# Fitting antibody loops to a PqqD family protein

How can one binder satisfy a surface that mixes charged side chains, exposed backbone and greasy patches? Charges need partners, backbone needs well-aimed hydrogen bonds, and nonpolar groups need a close fit. Our target, a PqqD family protein from an unclassified Sphingomonas, poses all of these demands. The sequence may represent a single domain.

Target: METRQVIFRKNIGQFLETEIDGEAVLMKVETGRFNALKETGMAIWQAIDGHRDPAAIAASLAERYDIAPDICAADIDAFLRELEQAGFVVAA

Starting antibody Fv: VH: QVQLQESGPGLVKPSQTLSLTCTVSGYSITDFSYWNWIRQHPGKGLEWIGYINFRGRTRYNPSLKSRVTISRDTSKNQFSLKLSSVTAADTAVYYCARKRQALDYWGQGTLVTVSS VL: DVVMTQSPLSLPVTLGQPASISCRSSQSDLSFGFSIIVEWFQQRPGQSPRLLIYGTSNRASGVPDRFSGSGSGTDFTLKISRVEAEDVGVYYCYQQTDDTATFGQGTKLEIK

Here is the predicted structure of the unmutated complex.
Amino acid sequence: METRQVIFRKNIGQFLETEIDGEAVLMKVETGRFNALKETGMAIWQAIDGHRDPAAIAASLAERYDIAPDICAADIDAFLRELEQAGFVVAA
Amino acid sequence: QVQLQESGPGLVKPSQTLSLTCTVSGYSITDFSYWNWIRQHPGKGLEWIGYINFRGRTRYNPSLKSRVTISRDTSKNQFSLKLSSVTAADTAVYYCARKRQALDYWGQGTLVTVSS
Amino acid sequence: DVVMTQSPLSLPVTLGQPASISCRSSQSDLSFGFSIIVEWFQQRPGQSPRLLIYGTSNRASGVPDRFSGSGSGTDFTLKISRVEAEDVGVYYCYQQTDDTATFGQGTKLEIK
């Protein structure tokens, strides 16, 4: 099975990013659906800069935290694909 | 203050098209919002029908999709529901509602009875 | 696709006592990075639904602080700390997905 390492960028203009009760929320403009980010999702979302593949995001997160997060490249790739399907990111 | 009010015939014959209009005051339907239709069968719970959003895009409940059309008239600040080929199973109170973060404003509801 | 299942469907409560209503989403593909969020509505006899809670835990404007919402994963709860006579009605949870929006079956709260 081939694993494709895709670099994603945020799909600016197709979503709103806001905060409810201190938690970040992405709203899909097409549907008005609010998507609340877990701590793990926020960490990944903040690491998306248009230049990092899943392995680079994992490395960035491991470097930033005193306690190694239980976030592997496979989890990151799965979430990035979910973000792509929802329209929040696109291939760079 | 935002207000929504449903209007339309209260009695529709089987096989005909149910047609309702929601008149919105205090907020433009072309400003950021999602304009919903929701119904409630007698003695039952709430069922989402669909919406038209501030850009005119629609989304429908898959179980009703083949029979539903939601449209708008921006000059009258109204949006409308058409449900084709009705049967007695479509008898319900029909609500219009606005969604921004949540379904925060609802109309009073209008009963539509489908009967011969 | 998504079904919101409420429990109980009928809730007789003594005036002044707490009440708790559960709602479970059937959504099976839990996101690594997103939480499911729900809204709660109150429908008093003869009235339109009224928004109580949005974003799982935030009270809407004008809602008394005896109402609170919580939950995570697929399990959500509406609590009333002390039931008052005006709280009689049917309560609904609600989830929007990309394709549809779904209400729970409703929980009828009555004073016994």

HC and LC mark the binder's heavy and light chains, and residues without either prefix belong to the target. Numbering is sequential along each chain. All structures and outcomes here are computed, and none is measured. Each design alters the working design, the best so far, and is compared with it.

## Design 1: LC G33K

Problem: What happens when LC G33K puts lysine into CDR-L1?

Solution: The change is computed to be unfavorable. LC G33 makes a backbone-to-backbone hydrogen bond with K38, whereas the lysine variant has no reliable pose to inspect. A long side chain may be hard to fit so close to the target. The starting sequence remains the working design.

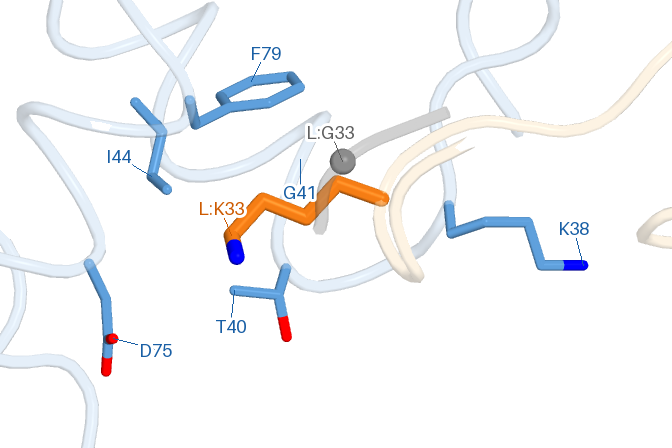
LC G33K near K38, T40, G41 and F79, with the old side chain gray, the new one orange and target residues blue. Each close-up shows one of several predicted models, with close polar atoms joined by dashes; the text goes by what most predictions agree on, which may be fewer bonds.

## Design 2: HC R55Y

Problem: How does HC R55Y, trading charge for a ring in CDR-H2, fare?

Solution: The predicted effect is strongly positive, and the change is kept. The arginine only grazes V29, and the tyrosine grazes V29 and E30. Elsewhere, HC Y51 loses its hydrogen bond to the T31 backbone, and HC R59 approaches the like-charged K28. These contacts do not explain the gain.

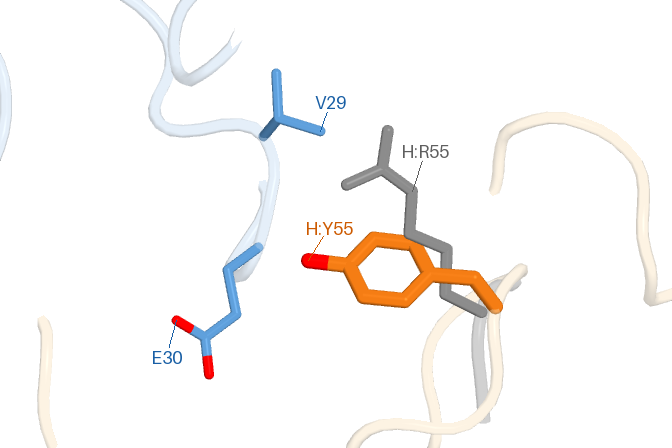
HC R55Y beside V29 and E30.

## Design 3: HC Y34F, LC S31A, LC F32I

Problem: What do HC Y34F, LC S31A and LC F32I do together?

Solution: The set is computed to be very unfavorable and is dropped. In the working design, HC Y34 hydrogen-bonds to the V29 backbone, LC S31 bonds to E82 and, through its backbone, K38, and LC F32 rests against T40, I44, I71 and D75. Removing two hydroxyls and a ring leaves no dependable pose, but no single change can be blamed.

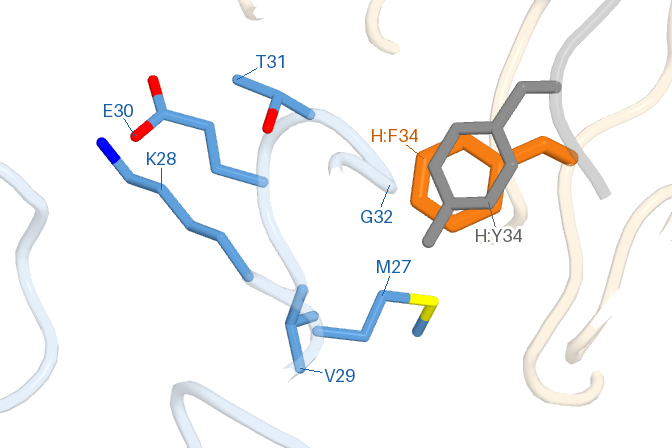
HC Y34F beside the target stretch from M27 to G32.

## Design 4: LC F34M

Problem: What follows when LC F34M replaces a CDR-L1 ring with a flexible chain?

Solution: The predicted effect is negative, so phenylalanine stays. Its ring lies against N35, L37, F79, L83 and F88. Methionine keeps N35 and L37 and adds E82, but misses the others, while backbone hydrogen bonds from LC S31 and LC F32 disappear. The slimmer side chain probably fills this nonpolar patch less well in the present loop.

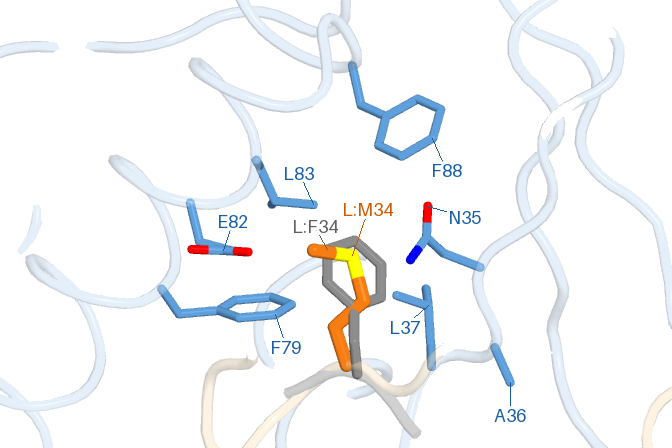
LC F34M among N35, L37, F79, E82, L83 and F88.

## Design 5: LC G33K

Problem: How does LC G33K fare with HC Y55 present?

Solution: It is computed to be strongly unfavorable, and glycine stays. The glycine loop pairs with the K38 backbone, but the lysine version again cannot be placed with confidence. Crowding remains a plausible, unconfirmed cause.

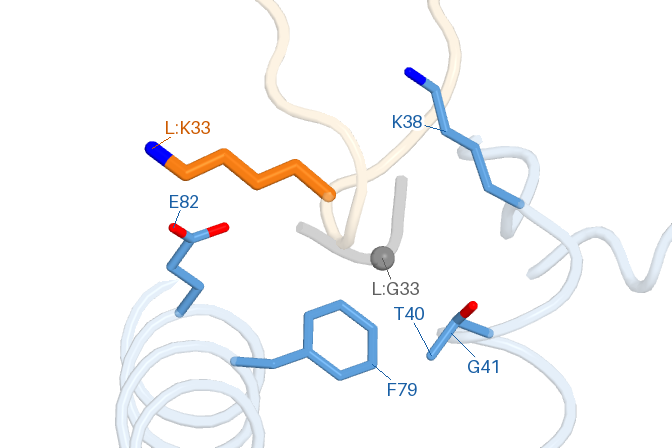
LC G33K near K38, T40, G41, F79 and E82.

## Design 6: HC F32L

Problem: What does HC F32L do in CDR-H1?

Solution: The predicted effect is positive, and leucine joins the working design. Phenylalanine touches the strand residues L16 and M27, while leucine touches only M27. A smaller nonpolar group may sit more comfortably here, though the lost contact does not itself explain the gain.

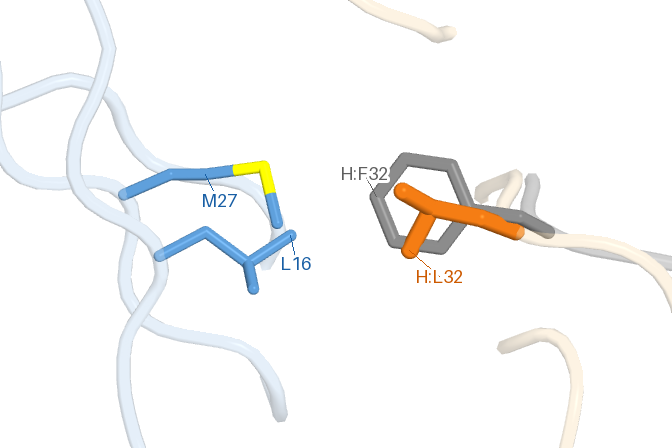
HC F32L beside L16 and M27.

## Design 7: HC K99R

Problem: What results when HC K99R swaps one positive side chain for another in CDR-H3?

Solution: The swap is computed to be highly unfavorable and is set aside. Lysine donates a hydrogen bond to the G32 backbone, and with arginine no trustworthy pose emerges. The broader guanidinium group may be hard to accommodate in this setting, despite its equal charge.

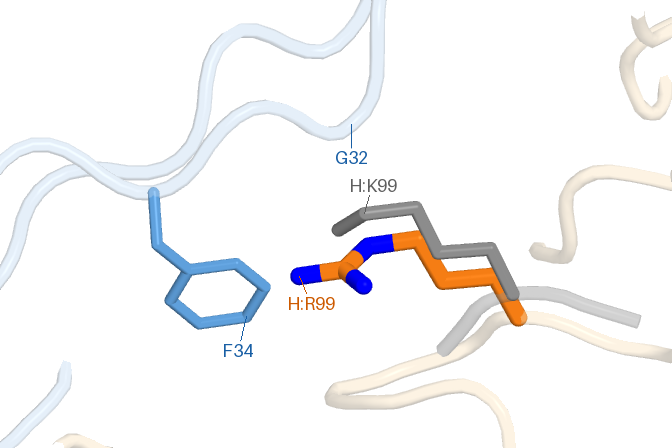
HC K99R near G32 and F34.

## Design 8: LC G33K

Problem: How does LC G33K behave with HC L32 also present?

Solution: The predicted effect is strongly negative, and the working design is unchanged. This time there is a pose. Lysine preserves the K38 backbone bond and lies against T40, G41 and F79. However, LC S31 loses its backbone bond to K38, and LC F32 loses its backbone bond and packing with T40. Lysine appears to gain room at its neighbors' expense.

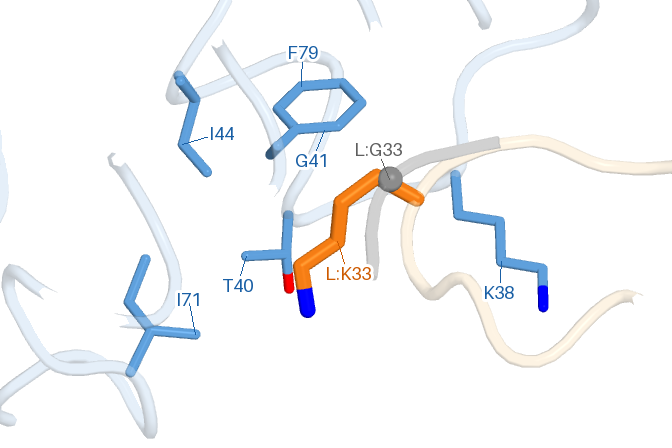
LC G33K among K38, T40, G41, I44 and F79.

## Design 9: HC R57W

Problem: What is the effect of HC R57W in CDR-H2?

Solution: Tryptophan is computed to be unfavorable, so arginine is retained. Arginine forms a salt bridge with E30, whereas tryptophan merely leans on it. HC Y34 gains contact with M27, but that apparently cannot repay the lost charge pairing.

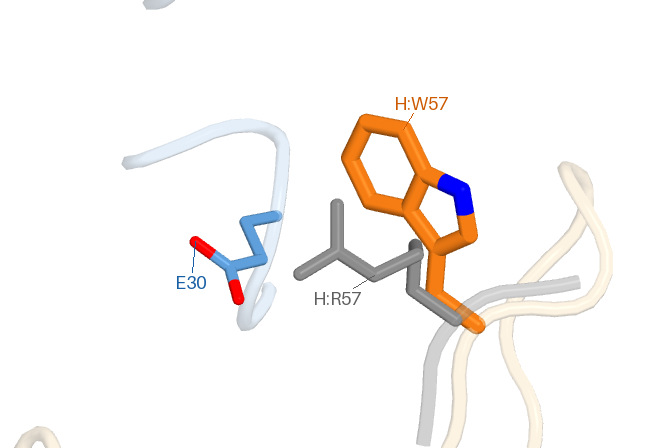
HC R57W beside E30.

## Design 10: LC G33N

Problem: How does the short polar side chain of LC G33N fare?

Solution: Its predicted effect is negative, and it is not kept. Asparagine retains the K38 backbone bond, adds a hydrogen bond to the G41 backbone and touches F79. LC F32 moves its backbone bond from T40 to K38 and stops packing against T40 and I44. As with lysine, disturbing the neighboring residue may outweigh the new contacts.

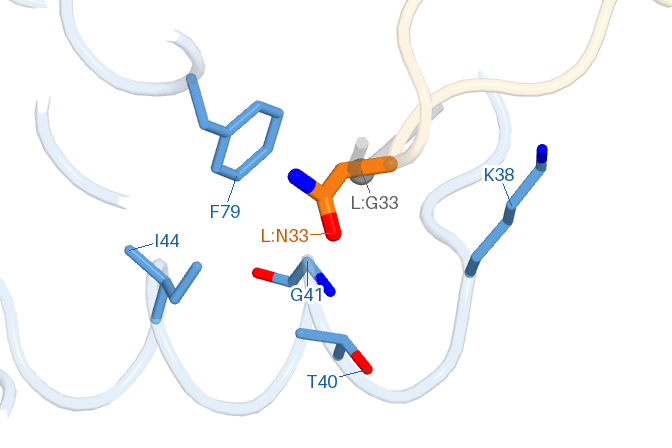
LC G33N among K38, T40, G41, I44 and F79.

## Design 11: HC R59Q

Problem: What happens when HC R59Q removes a charge from CDR-H2?

Solution: The predicted effect is about neutral, and arginine stays. It pairs with E30 but also sits near the positive K28. Glutamine does neither and only brushes T31, so the lost attraction and the relieved repulsion may cancel.

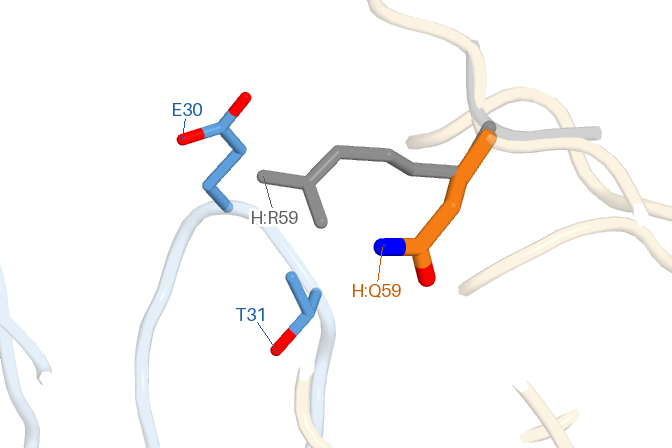
HC R59Q near E30 and T31.

## Design 12: HC K99R, LC G33K, LC F34M

Problem: What comes of combining HC K99R, LC G33K and LC F34M?

Solution: The combination is computed to be favorable, although each change has been unfavorable alone. All three are carried forward.

HC R99 keeps the hydrogen bond to the G32 backbone. LC K33 keeps the K38 backbone bond and lies against G41, I44 and F79, while LC M34 holds N35, L37 and E82 but gives up F79, L83 and F88. The loop's backbone bonding shifts: LC S31 trades K38 for E82, LC S35 gains N35, and LC F32 lets go of T40. Perhaps methionine frees room for lysine near F79, but no design tests that pair alone, so the credit belongs to the set.

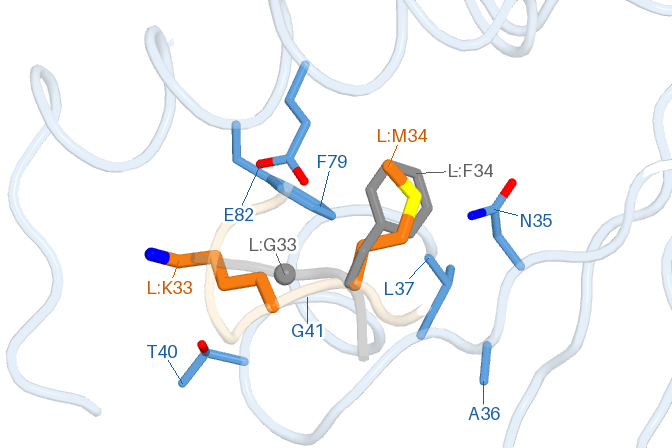
LC F34M and LC G33K among N35, L37, T40, G41, F79 and E82.

## Design 13: LC F32P

Problem: What does LC F32P do to this version of CDR-L1?

Solution: The predicted effect is positive, and proline enters the working design. By now the phenylalanine only skims K38 and T40, and proline skims just K38. With little packing left to lose, proline may help by restricting the backbone to a suitable shape.

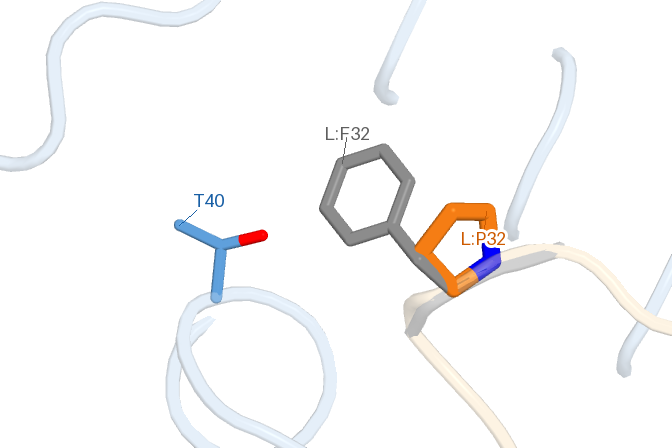
LC F32P near T40.

## Design 14: HC Y55R

Problem: What happens when HC Y55R restores the starting residue?

Solution: The reversal is computed to be roughly neutral, and tyrosine stays. Tyrosine brushes E30, and arginine brushes V29. Elsewhere, LC M34 gains packing with L83, while HC Y34 loses it with V29 and LC Q96 with R33. Tyrosine's earlier large advantage seems to depend on the surrounding sequence.

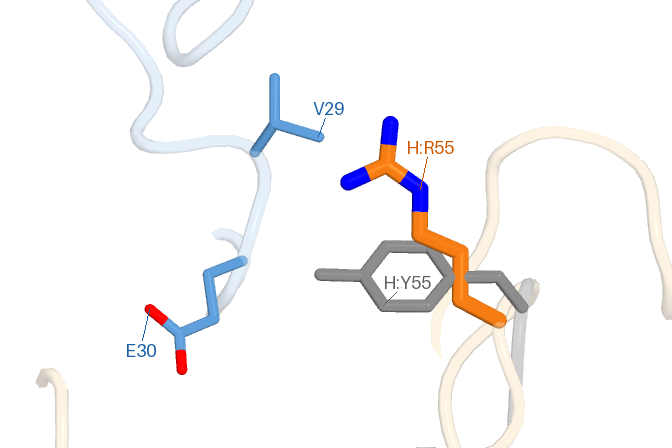
HC Y55R beside V29 and E30.

## Design 15: HC Y34F, HC Y55L, LC I36V

Problem: How do HC Y34F, HC Y55L and LC I36V fare as a group?

Solution: Their predicted effect is close to neutral, and none is adopted. HC F34 lacks the hydroxyl that bonds to the V29 backbone, but its ring still covers T31 and G32. HC L55 has no lasting contact, and LC V36, like the isoleucine it replaces, hardly meets the target. The hydrogen bond seems dispensable here, though opposing effects could be hidden.

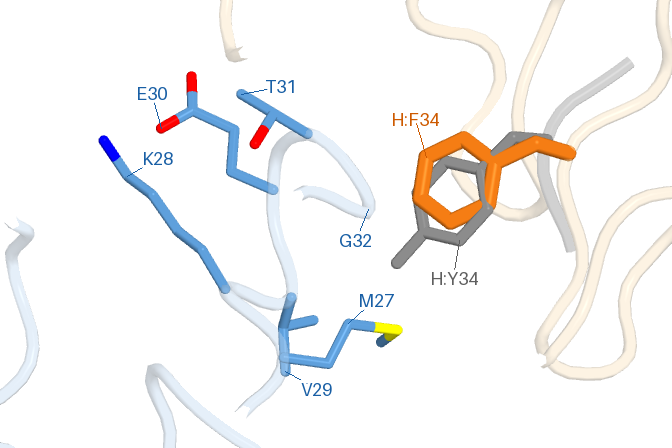
HC Y34F beside M27, K28, V29, E30, T31 and G32.

## Design 16: LC L30R

Problem: What follows when LC L30R adds a charge to CDR-L1?

Solution: Arginine is computed to be unfavorable, and leucine stays. Leucine lightly touches N35 and E82. Arginine rests against E82 without forming a salt bridge, and LC Q96 loses its packing with R33. The new charge may shed water without gaining a well-placed partner.

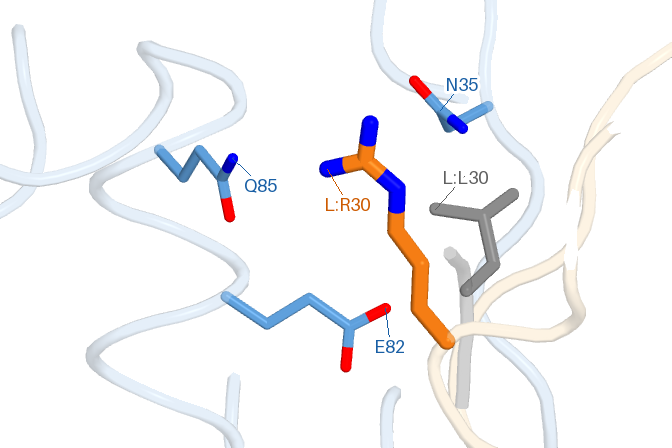
LC L30R near N35, E82 and Q85.

## What this target wants from a binder

The best design overall is Design 13, carrying HC F32L, R55Y and K99R with LC F32P, G33K and F34M. It is computed to be far more favorable than the start, and its interface is modelled with confidence.

Final sequence: VH: QVQLQESGPGLVKPSQTLSLTCTVSGYSITDLSYWNWIRQHPGKGLEWIGYINFYGRTRYNPSLKSRVTISRDTSKNQFSLKLSSVTAADTAVYYCARRRQALDYWGQGTLVTVSS VL: DVVMTQSPLSLPVTLGQPASISCRSSQSDLSPKMSIIVEWFQQRPGQSPRLLIYGTSNRASGVPDRFSGSGSGTDFTLKISRVEAEDVGVYYCYQQTDDTATFGQGTKLEIK

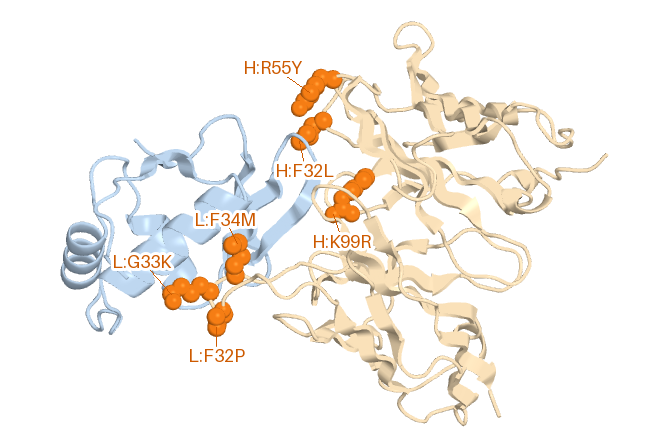
The final complex, with the target pale blue, the binder pale orange and side chains that differ from the start as orange spheres.

Around the target's V29 to T31 loop, the predictions favor aromatic cover and a positive partner for E30. HC Y34, Y51 and F54 supply the rings, and HC R57 supplies a salt bridge that appears more valuable than that of HC R59. Nearby, leucine is preferred at HC 32 against M27. HC R99 and Q101 rest on the target's F34, and the acidic LC D98 pairs with K28 and R33, a contact that no change tests directly.

From N35 to K38, the predictions favor backbone pairing by CDR-L1, through LC K33 and S35, with long side chains at LC 33 and 34 covering L37, I44 and F79. LC K33 and M34 are favored as a set with HC R99, and proline suits LC 32 once that set is present.

The predictions argue against introducing members of that set singly, or placing asparagine at LC 33, tryptophan at HC 57 or arginine at LC 30. Extra contacts alone are a poor guide here, so judge each side chain together with its neighbors.